Side-chain substitutions in a minibinder against a Streptomyces MmyB-like protein

The target is a Streptomyces protein containing an MmyB-like transcription regulator ligand binding domain. Its site combines part of a β-sheet, including an exposed strand edge, with a helix and loop near the N-terminus.

Target sequence: MSAAAGDILAQLDPFPAAVLSRRHDILGYNRAFNAMAGDLDAIDPAKRNQIWLFFVNPYWRRRLFRDRRETVHHLVGSLRASMAAHLDDPAWTTFVDQLLAVSDEFAELWRRHDVVDQVPPARDFLSPAGDLRLTSTKFALEESEATWMVVFSPRDGDTRRRLEELVTRGAKQLKAV

Starting binder, 64 residues: MRYEFPGVYIYVEADLKSLKFFKRDLEELMKDKDSPILEELLEILGMAIEELEEEERRRRRRRR

Backbone model:
């Protein structure tokens, strides 16, 4: 992740923001994103992967998104689309094999080959500070490899206030089960 | 201080409506902060919005 991308992330606080690899590894994030995500700082960097966390991590599996099923359906479709350029890369095939081994839900979604919707709904998150009503925006970045920056902007004043509270208090650490 | 793009290029893949909303949200955020970095991002968003609007105009001309 470039210094420029890191500076953008920092300045976006308290709008949660992260930089993702095309495999959905979480390469960088700001304070608001860490707090919303249940303390990524406490998670082993090698396991900071958006898809992995949704299928394996208890907080991401049960609490992070109100509409989790739609979210993971979209993410699996995104991974399949990105994998088309990486079919000969063992890092990608091993990652998928690991997900298939640990999650029947992932395996079911992966086998479906569904077309991914382009119109994401308003994103409702369950946070320690209360519900967050957010809109996501995604940008492609070109650094040493292709990445995305995702930004979540608050849809109302209560959400903006709760985001500021999360940044001030810090995230509660999400323990591995 | 101004930021250049020597180590990162930003390509906007979001639809026009989403970009316009995000630009508005970012402008609201900037009422409370003085950030040359976010000013650069706003400029990029403006350029991206204009490009998408021009592409839409080109498609309409081709369909005539």
């Amino acid at each position: 992740m470039s210094a420029a991308a890191g500076d953008i992330l920092a300045q976006l606080d308290p709008f949660p923001a992260a930089v993702l690899s095309r495999r959905h590894d979480i390469l960088g994030y700001n304070r608001a994103f860490n707090a919303m995500a249940g303390d990524l700082d406490a998670i082993d960097p090698a396991k900071r992967n958006q898809i992995w966390l949704f299928f394996v991590n208890p907080y991401w599996r049960r609490r992070l998104f109100r509409d989790r099923r739609e979210t993971v359906h979209h993410l699996v479709g995104s991974l399949r689309a990105s994998m088309a350029a990486h079919l000969d890369d063992p890092a990608w095939t091993t990652f998928v094999d690991q997900l298939l081994a640990v999650s029947d839900e992932f395996a079911e979604l992966w086998r479906r080959h569904d077309v991914v919707d382009q119109v994401p709904p308003a994103r409702d998150f369950l946070s320690p500070a209360g519900d967050l009503r957010l809109t996501s925006t995604k940008f492609a970045l070109e650094e040493s490899e292709a990445t995305w920056m995702v930004v979540f902007s608050p849809r109302d004043g209560d959400t903006r206030r709760r985001l500021e509270e999360l940044v001030t208090r810090g995230a509660k650490q999400l323990k591995a089960v | 201080m101004r930021y250049e793009f020597p180590g990162v290029y930003i390509y906007v893949e979001a639809d026009l409506k989403s970009l316009k909303f995000f630009k508005r949200d970012l402008e609201e955020l900037m009422k409370d902060k003085d950030s040359p970095i976010l000013e650069e991002l706003l400029e990029i968003l403006g350029m991206a919005i204009e490009e998408l609007e021009e592409e839409e105009r080109r498609r309409r001309r081709r369909r005539r």

The binder pairs its second strand with the sheet edge and rests two helices on the neighbouring surface. All structures and effects on binding are computed, not measured. Residues belong to the binder unless assigned to the target, and substitutions are carried forward only where stated.

Trial 1 makes F22→Q + D25→N in the first helix. F22 lies against target T137, F139 and V151, while D25 touches target F15 and hydrogen-bonds to target S153. Predicted affinity stands below that of the starting design. Q22 hydrogen-bonds to target T137 and S153 but leaves F139 and V151, and N25 lacks the aspartate's bond. Lost nonpolar packing is a plausible cause, though neither substitution is isolated.

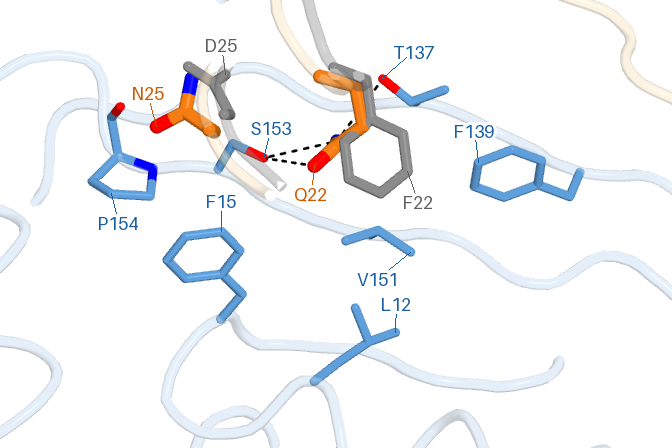
F22→Q + D25→N near target F15, T137, F139, V151 and S153, with old side chains gray, new ones orange and target residues blue. Only one of the repeated predictions is pictured each time, with dashes for its possible hydrogen bonds; the description keeps to bonds found in a majority of the models.

Trial 2 makes Y11→R + D32→E. Y11, on the pairing strand, contacts target A140 and E142; D32, in the first helix, grazes target R160. The modelled binder is comparable to the best design so far. R11 keeps the backbone pairing and forms a salt bridge with target E142, while E32 forms one with target R160 but approaches the like-charged target E164. These gains and costs may cancel.

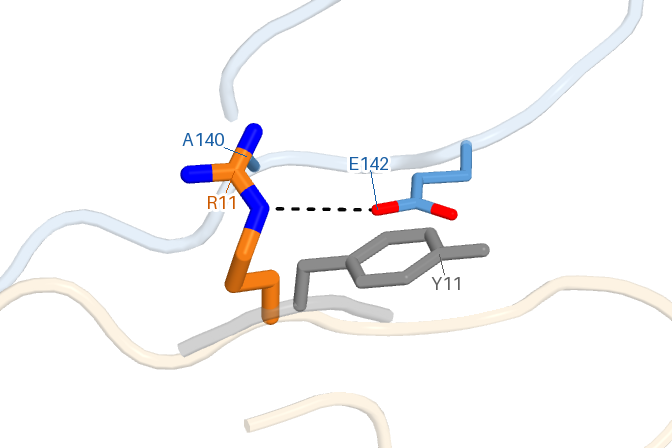
Y11→R beside target A140 and E142.

Trial 3 makes F22→V, replacing the ring that meets target T137, F139 and V151. Judged against the best design so far, it confers diminished predicted binding. Valine retains only target T137 and is probably too short to reach the nonpolar pair.

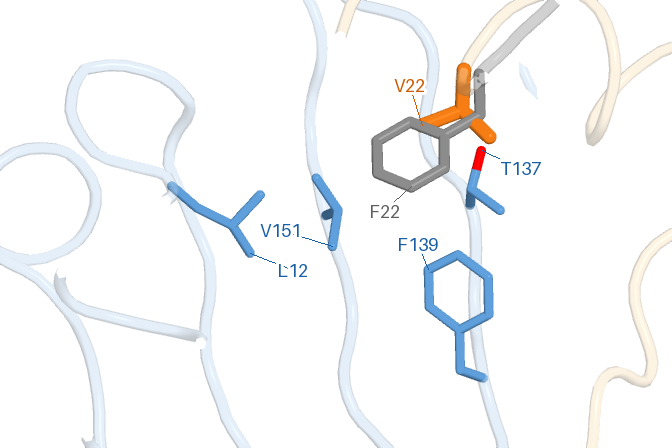
F22→V with target L12, T137, F139 and V151.

Trial 4 makes D32→Y + L38→M. D32 skims target R160, and L38, in the second helix, sits against target Q11 and L12. The pair appears to leave computed affinity lower. Y32 finds no stable partner. M38 adds target I8, but neighbouring I37 exchanges target D7 and Q11 for A4, suggesting a less favourable seating of the helix. Either substitution could be responsible.

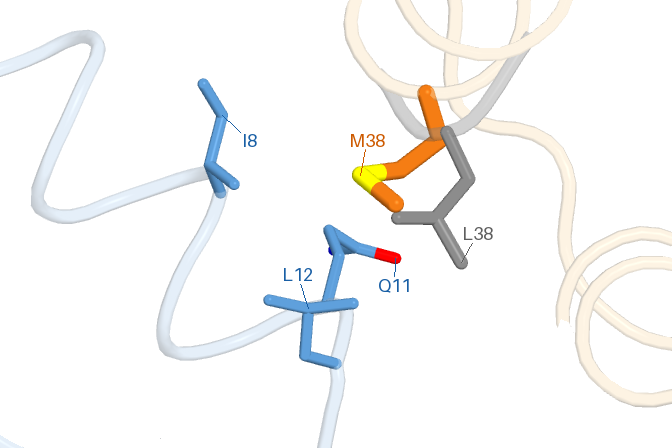
L38→M with target I8, Q11 and L12.

Trial 5 makes S18→A at a first-helix position without lasting target contact. Expected affinity stands about level with that of the best design so far. Alanine also stays clear of the target, so the hydroxyl seems dispensable in this design.

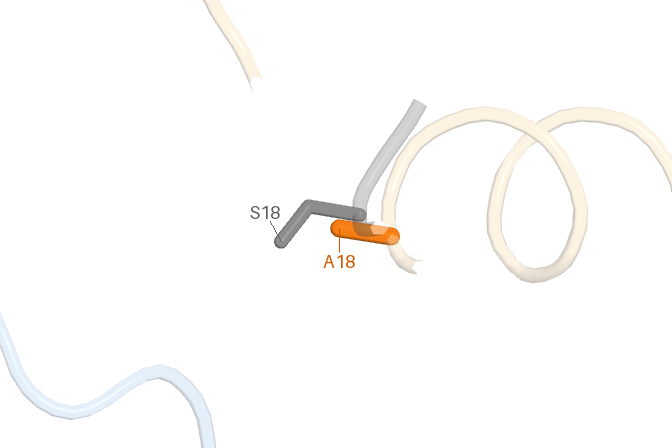
S18→A, with no target residue near enough to draw.

Trial 6 makes F21→N, removing a first-helix ring that has no consistent target partner. The result is predicted to bind comparably to the best design so far. N21 finds no partner either, which probably explains the indifference.

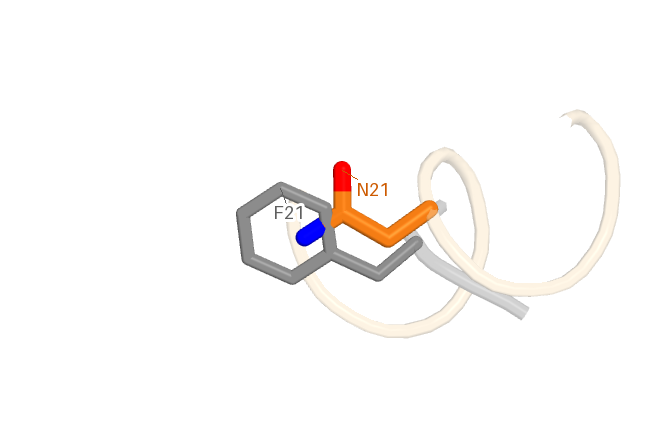
F21→N, with no target residue within drawing range.

Trial 7 makes L29→A in the first helix, where leucine covers target L12 and F15. Relative to the best design so far, it diminishes modelled binding. Alanine only brushes target F15, and D25 loses target S153. The longer side chain likely supplies both hydrophobic contact and support for the helix's position.

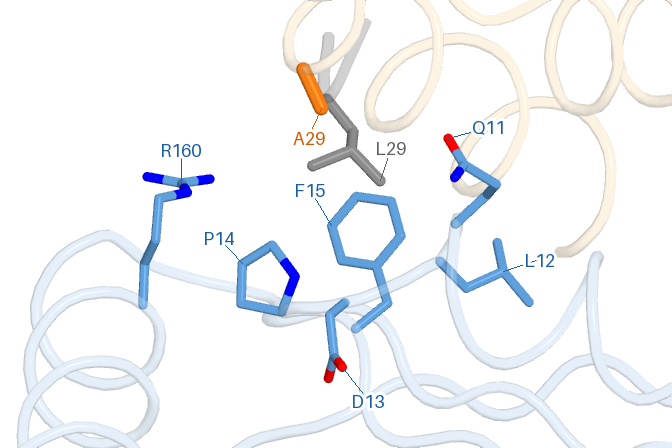
L29→A beside target Q11 through F15 and R160.

Trial 8 makes V8→H + L45→M. V8, on the pairing strand, touches target L141 and E143; L45, in the second helix, touches target F139. It would seem that predicted affinity ends up lower. H8 meets target A4 and hydrogen-bonds to target E142, but Y9 and Y11 lose their hydrogen bonds to that glutamate, and M45 disengages. Frayed strand pairing and lost packing may both contribute.

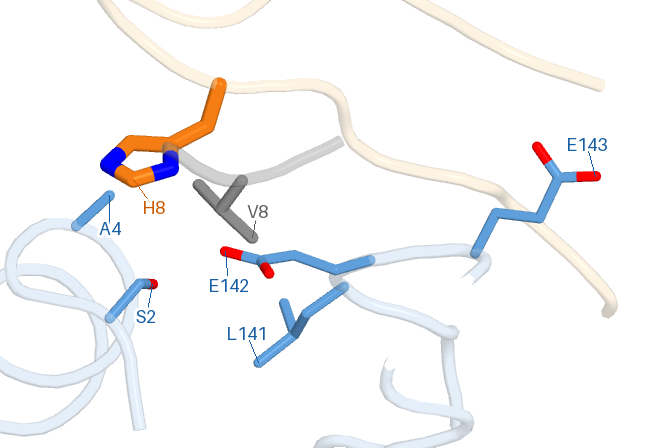
V8→H among target A4, L141, E142 and E143.

Trial 9 makes F22→L + D25→G, replacing the ring on target T137, F139 and V151 and the aspartate on target F15 and S153. Predicted affinity stands above that of the best design so far, and both substitutions are carried forward. L22 keeps the ring's partners and adds target F15, which G25 scarcely reaches. L26 gains target L12 and F15, and S18 gains a backbone hydrogen bond to target T137, although L29 loses target L12. Less bulk may let the helix settle closer, but the credit belongs to the pair.

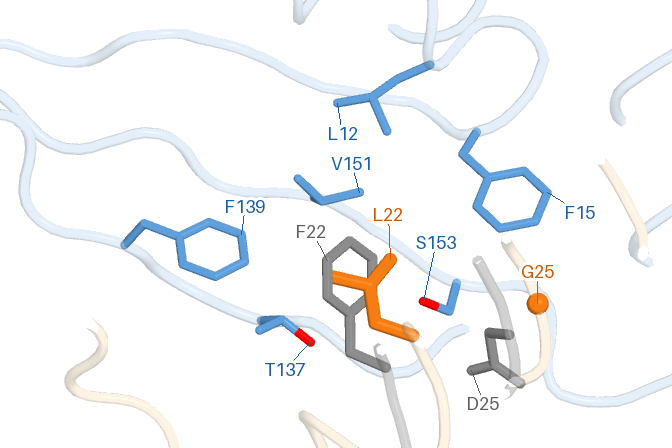
F22→L + D25→G with target L12, F15, T137, F139, V151 and S153.

Trial 10 makes F5→L in the first strand, where the ring leans on target I8. The modelled binder roughly matches the best design so far. Leucine makes only marginal contact with target I8, suggesting that this interaction contributes little.

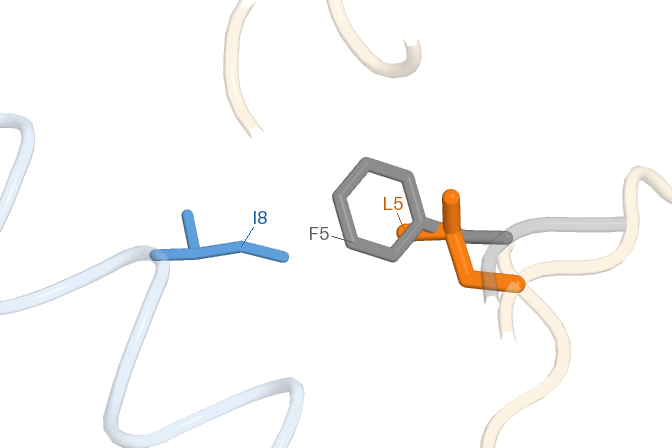
F5→L beside target I8.

Trial 11 makes L38→F at the second helix's contact with target Q11 and L12. Judged against the best design so far, it confers greatly diminished predicted binding. Phenylalanine touches the same residues, while S18 loses its bond to target T137. The ring may displace the binder, but the contacts do not explain so large a drop.

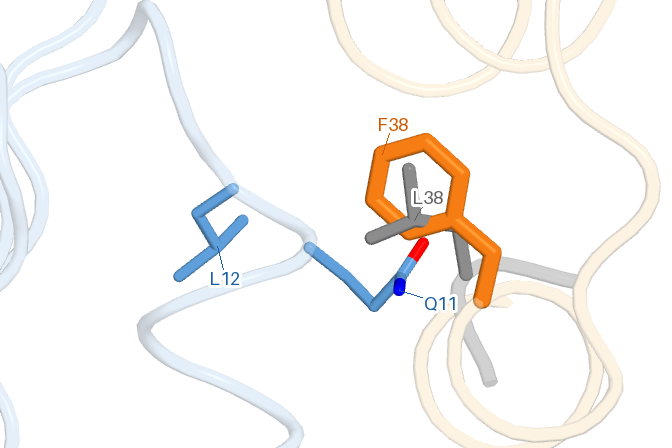
L38→F against target Q11 and L12.

Trial 12 makes E13→F + L38→N. E13, in the loop after the pairing strand, rests on target A140, and L38 on target Q11 and L12. Together they leave computed affinity far lower. The new ring hardly reaches target K138, while N38 hydrogen-bonds to the backbone of target Q11 but loses target L12. This fits a preference for leucine at position 38, although E13→F may share the cost.

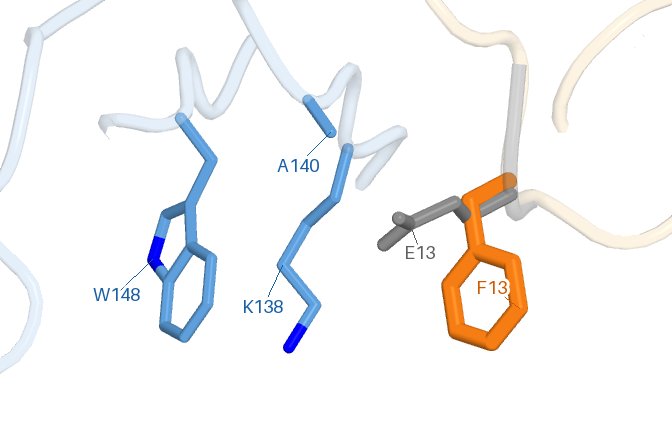
E13→F near target K138, A140 and W148.

Trial 13 makes E28→A + L29→R in the first helix. E28 grazes target R160, and L29 contacts target F15. Expected affinity stands below that of the best design so far. A28 has no stable contact. R29 touches target P14 and F15 and takes over K33's bonds to the backbone of target Q11 and D13, while L38 loses target L12. Competition with K33 and repulsion from nearby target R160 are plausible causes, though the arginine is not tested alone.

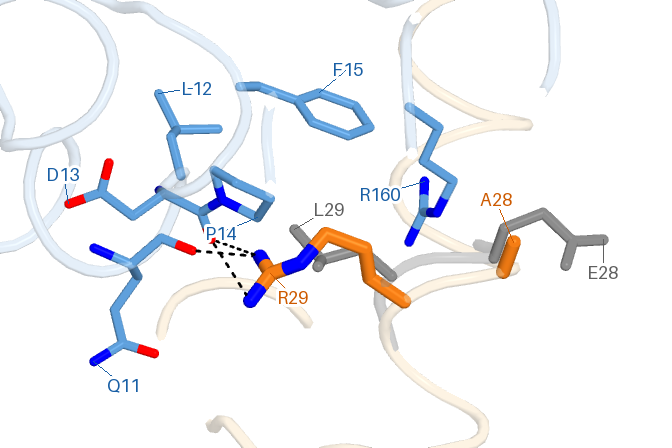
E28→A + L29→R beside target Q11 through F15 and R160.

Trial 14 makes Y9→W at a residue whose backbone pairs with target E142. The binder is predicted to be on a par with the best design so far. Tryptophan preserves that bond, so the backbone seems to matter more here than the choice of ring.

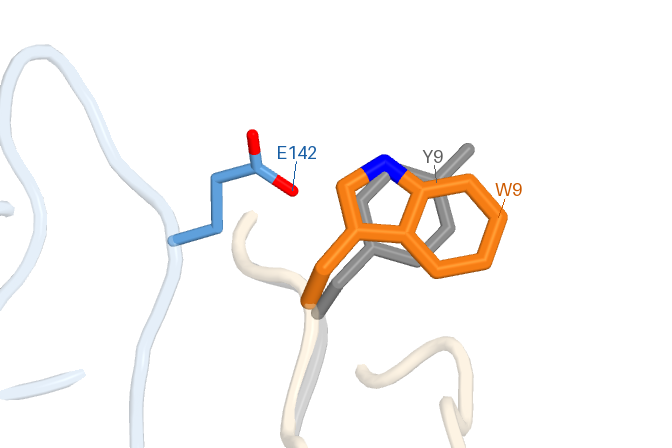
Y9→W beside target E142.

Trial 15 makes F21→N again, now with L22 and G25 present and the ring touching target T135. Judged against the best design so far, it confers improved predicted binding and is carried forward. N21 keeps target T135 and hydrogen-bonds to the target's S153 side chain and S153 and P154 backbone. E13 also extends the backbone pairing to target K138. The contrast with trial 6 suggests that the repacked helix brings the short amide within reach of its partners.

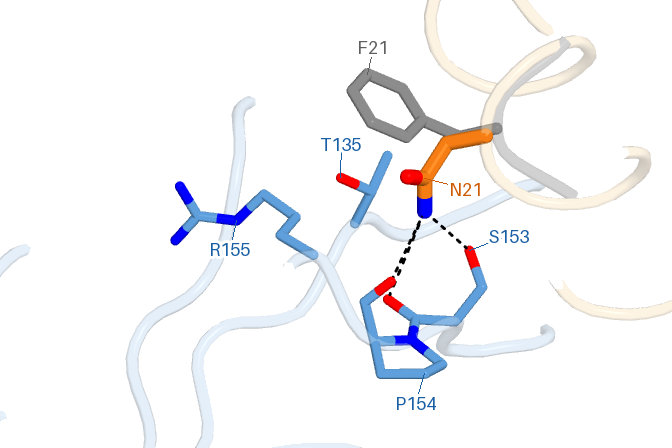
F21→N with target T135, S153, P154 and R155.

Trial 16 makes I10→V on the pairing strand, against target F139 and L141. It would seem to leave modelled affinity about where it was. Valine retains both contacts, so the extra carbon is probably unnecessary.

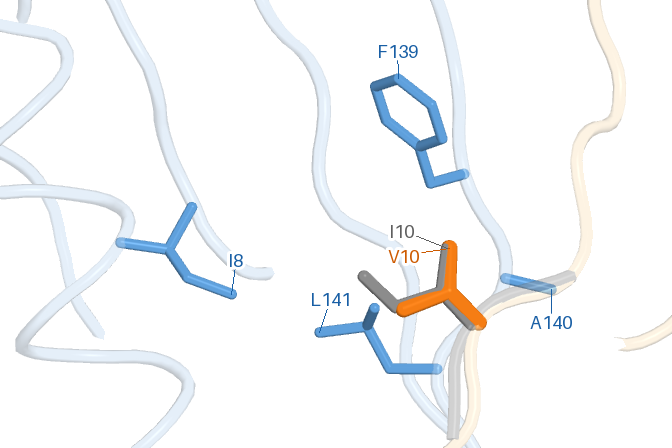
I10→V with target I8, F139, A140 and L141.

The best design overall comes from trial 15 and carries F21→N + F22→L + D25→G. It is predicted to bind far better than the starting design, with a confidently modelled interface.

Final sequence: MRYEFPGVYIYVEADLKSLKNLKRGLEELMKDKDSPILEELLEILGMAIEELEEEERRRRRRRR

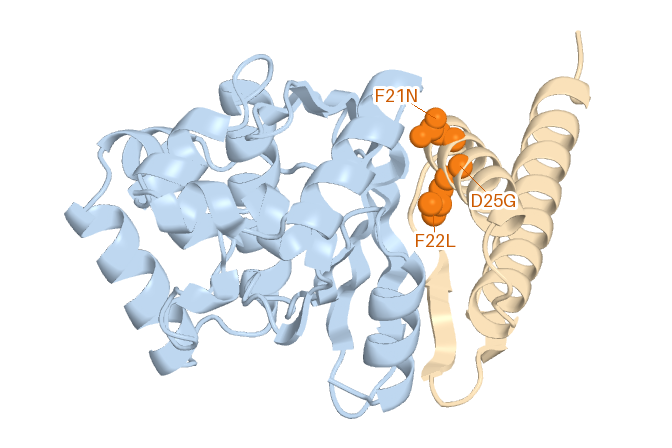
The final complex, with the target pale blue, the binder pale orange and the substituted side chains as orange spheres.

The predictions favour a binder whose backbone at positions 9, 11 and 13 pairs with target E142, A140 and K138, while nonpolar side chains at 8, 10, 12 and 45 cover target F139 and L141. In the first helix they favour leucine at 22 together with glycine at 25, leucines at 26 and 29 over target L12, P14 and F15, and, in that setting, asparagine at 21 bonding to target S153 and P154. Around target Q11, they favour keeping K33's bonds to the target backbone and leucine at 38. They argue against short or polar replacements at 22, alanine or arginine at 29, disturbed strand pairing and, most strongly, phenylalanine at 38. New hydrogen bonds appear to help when the existing packing survives, and not when they come at its expense.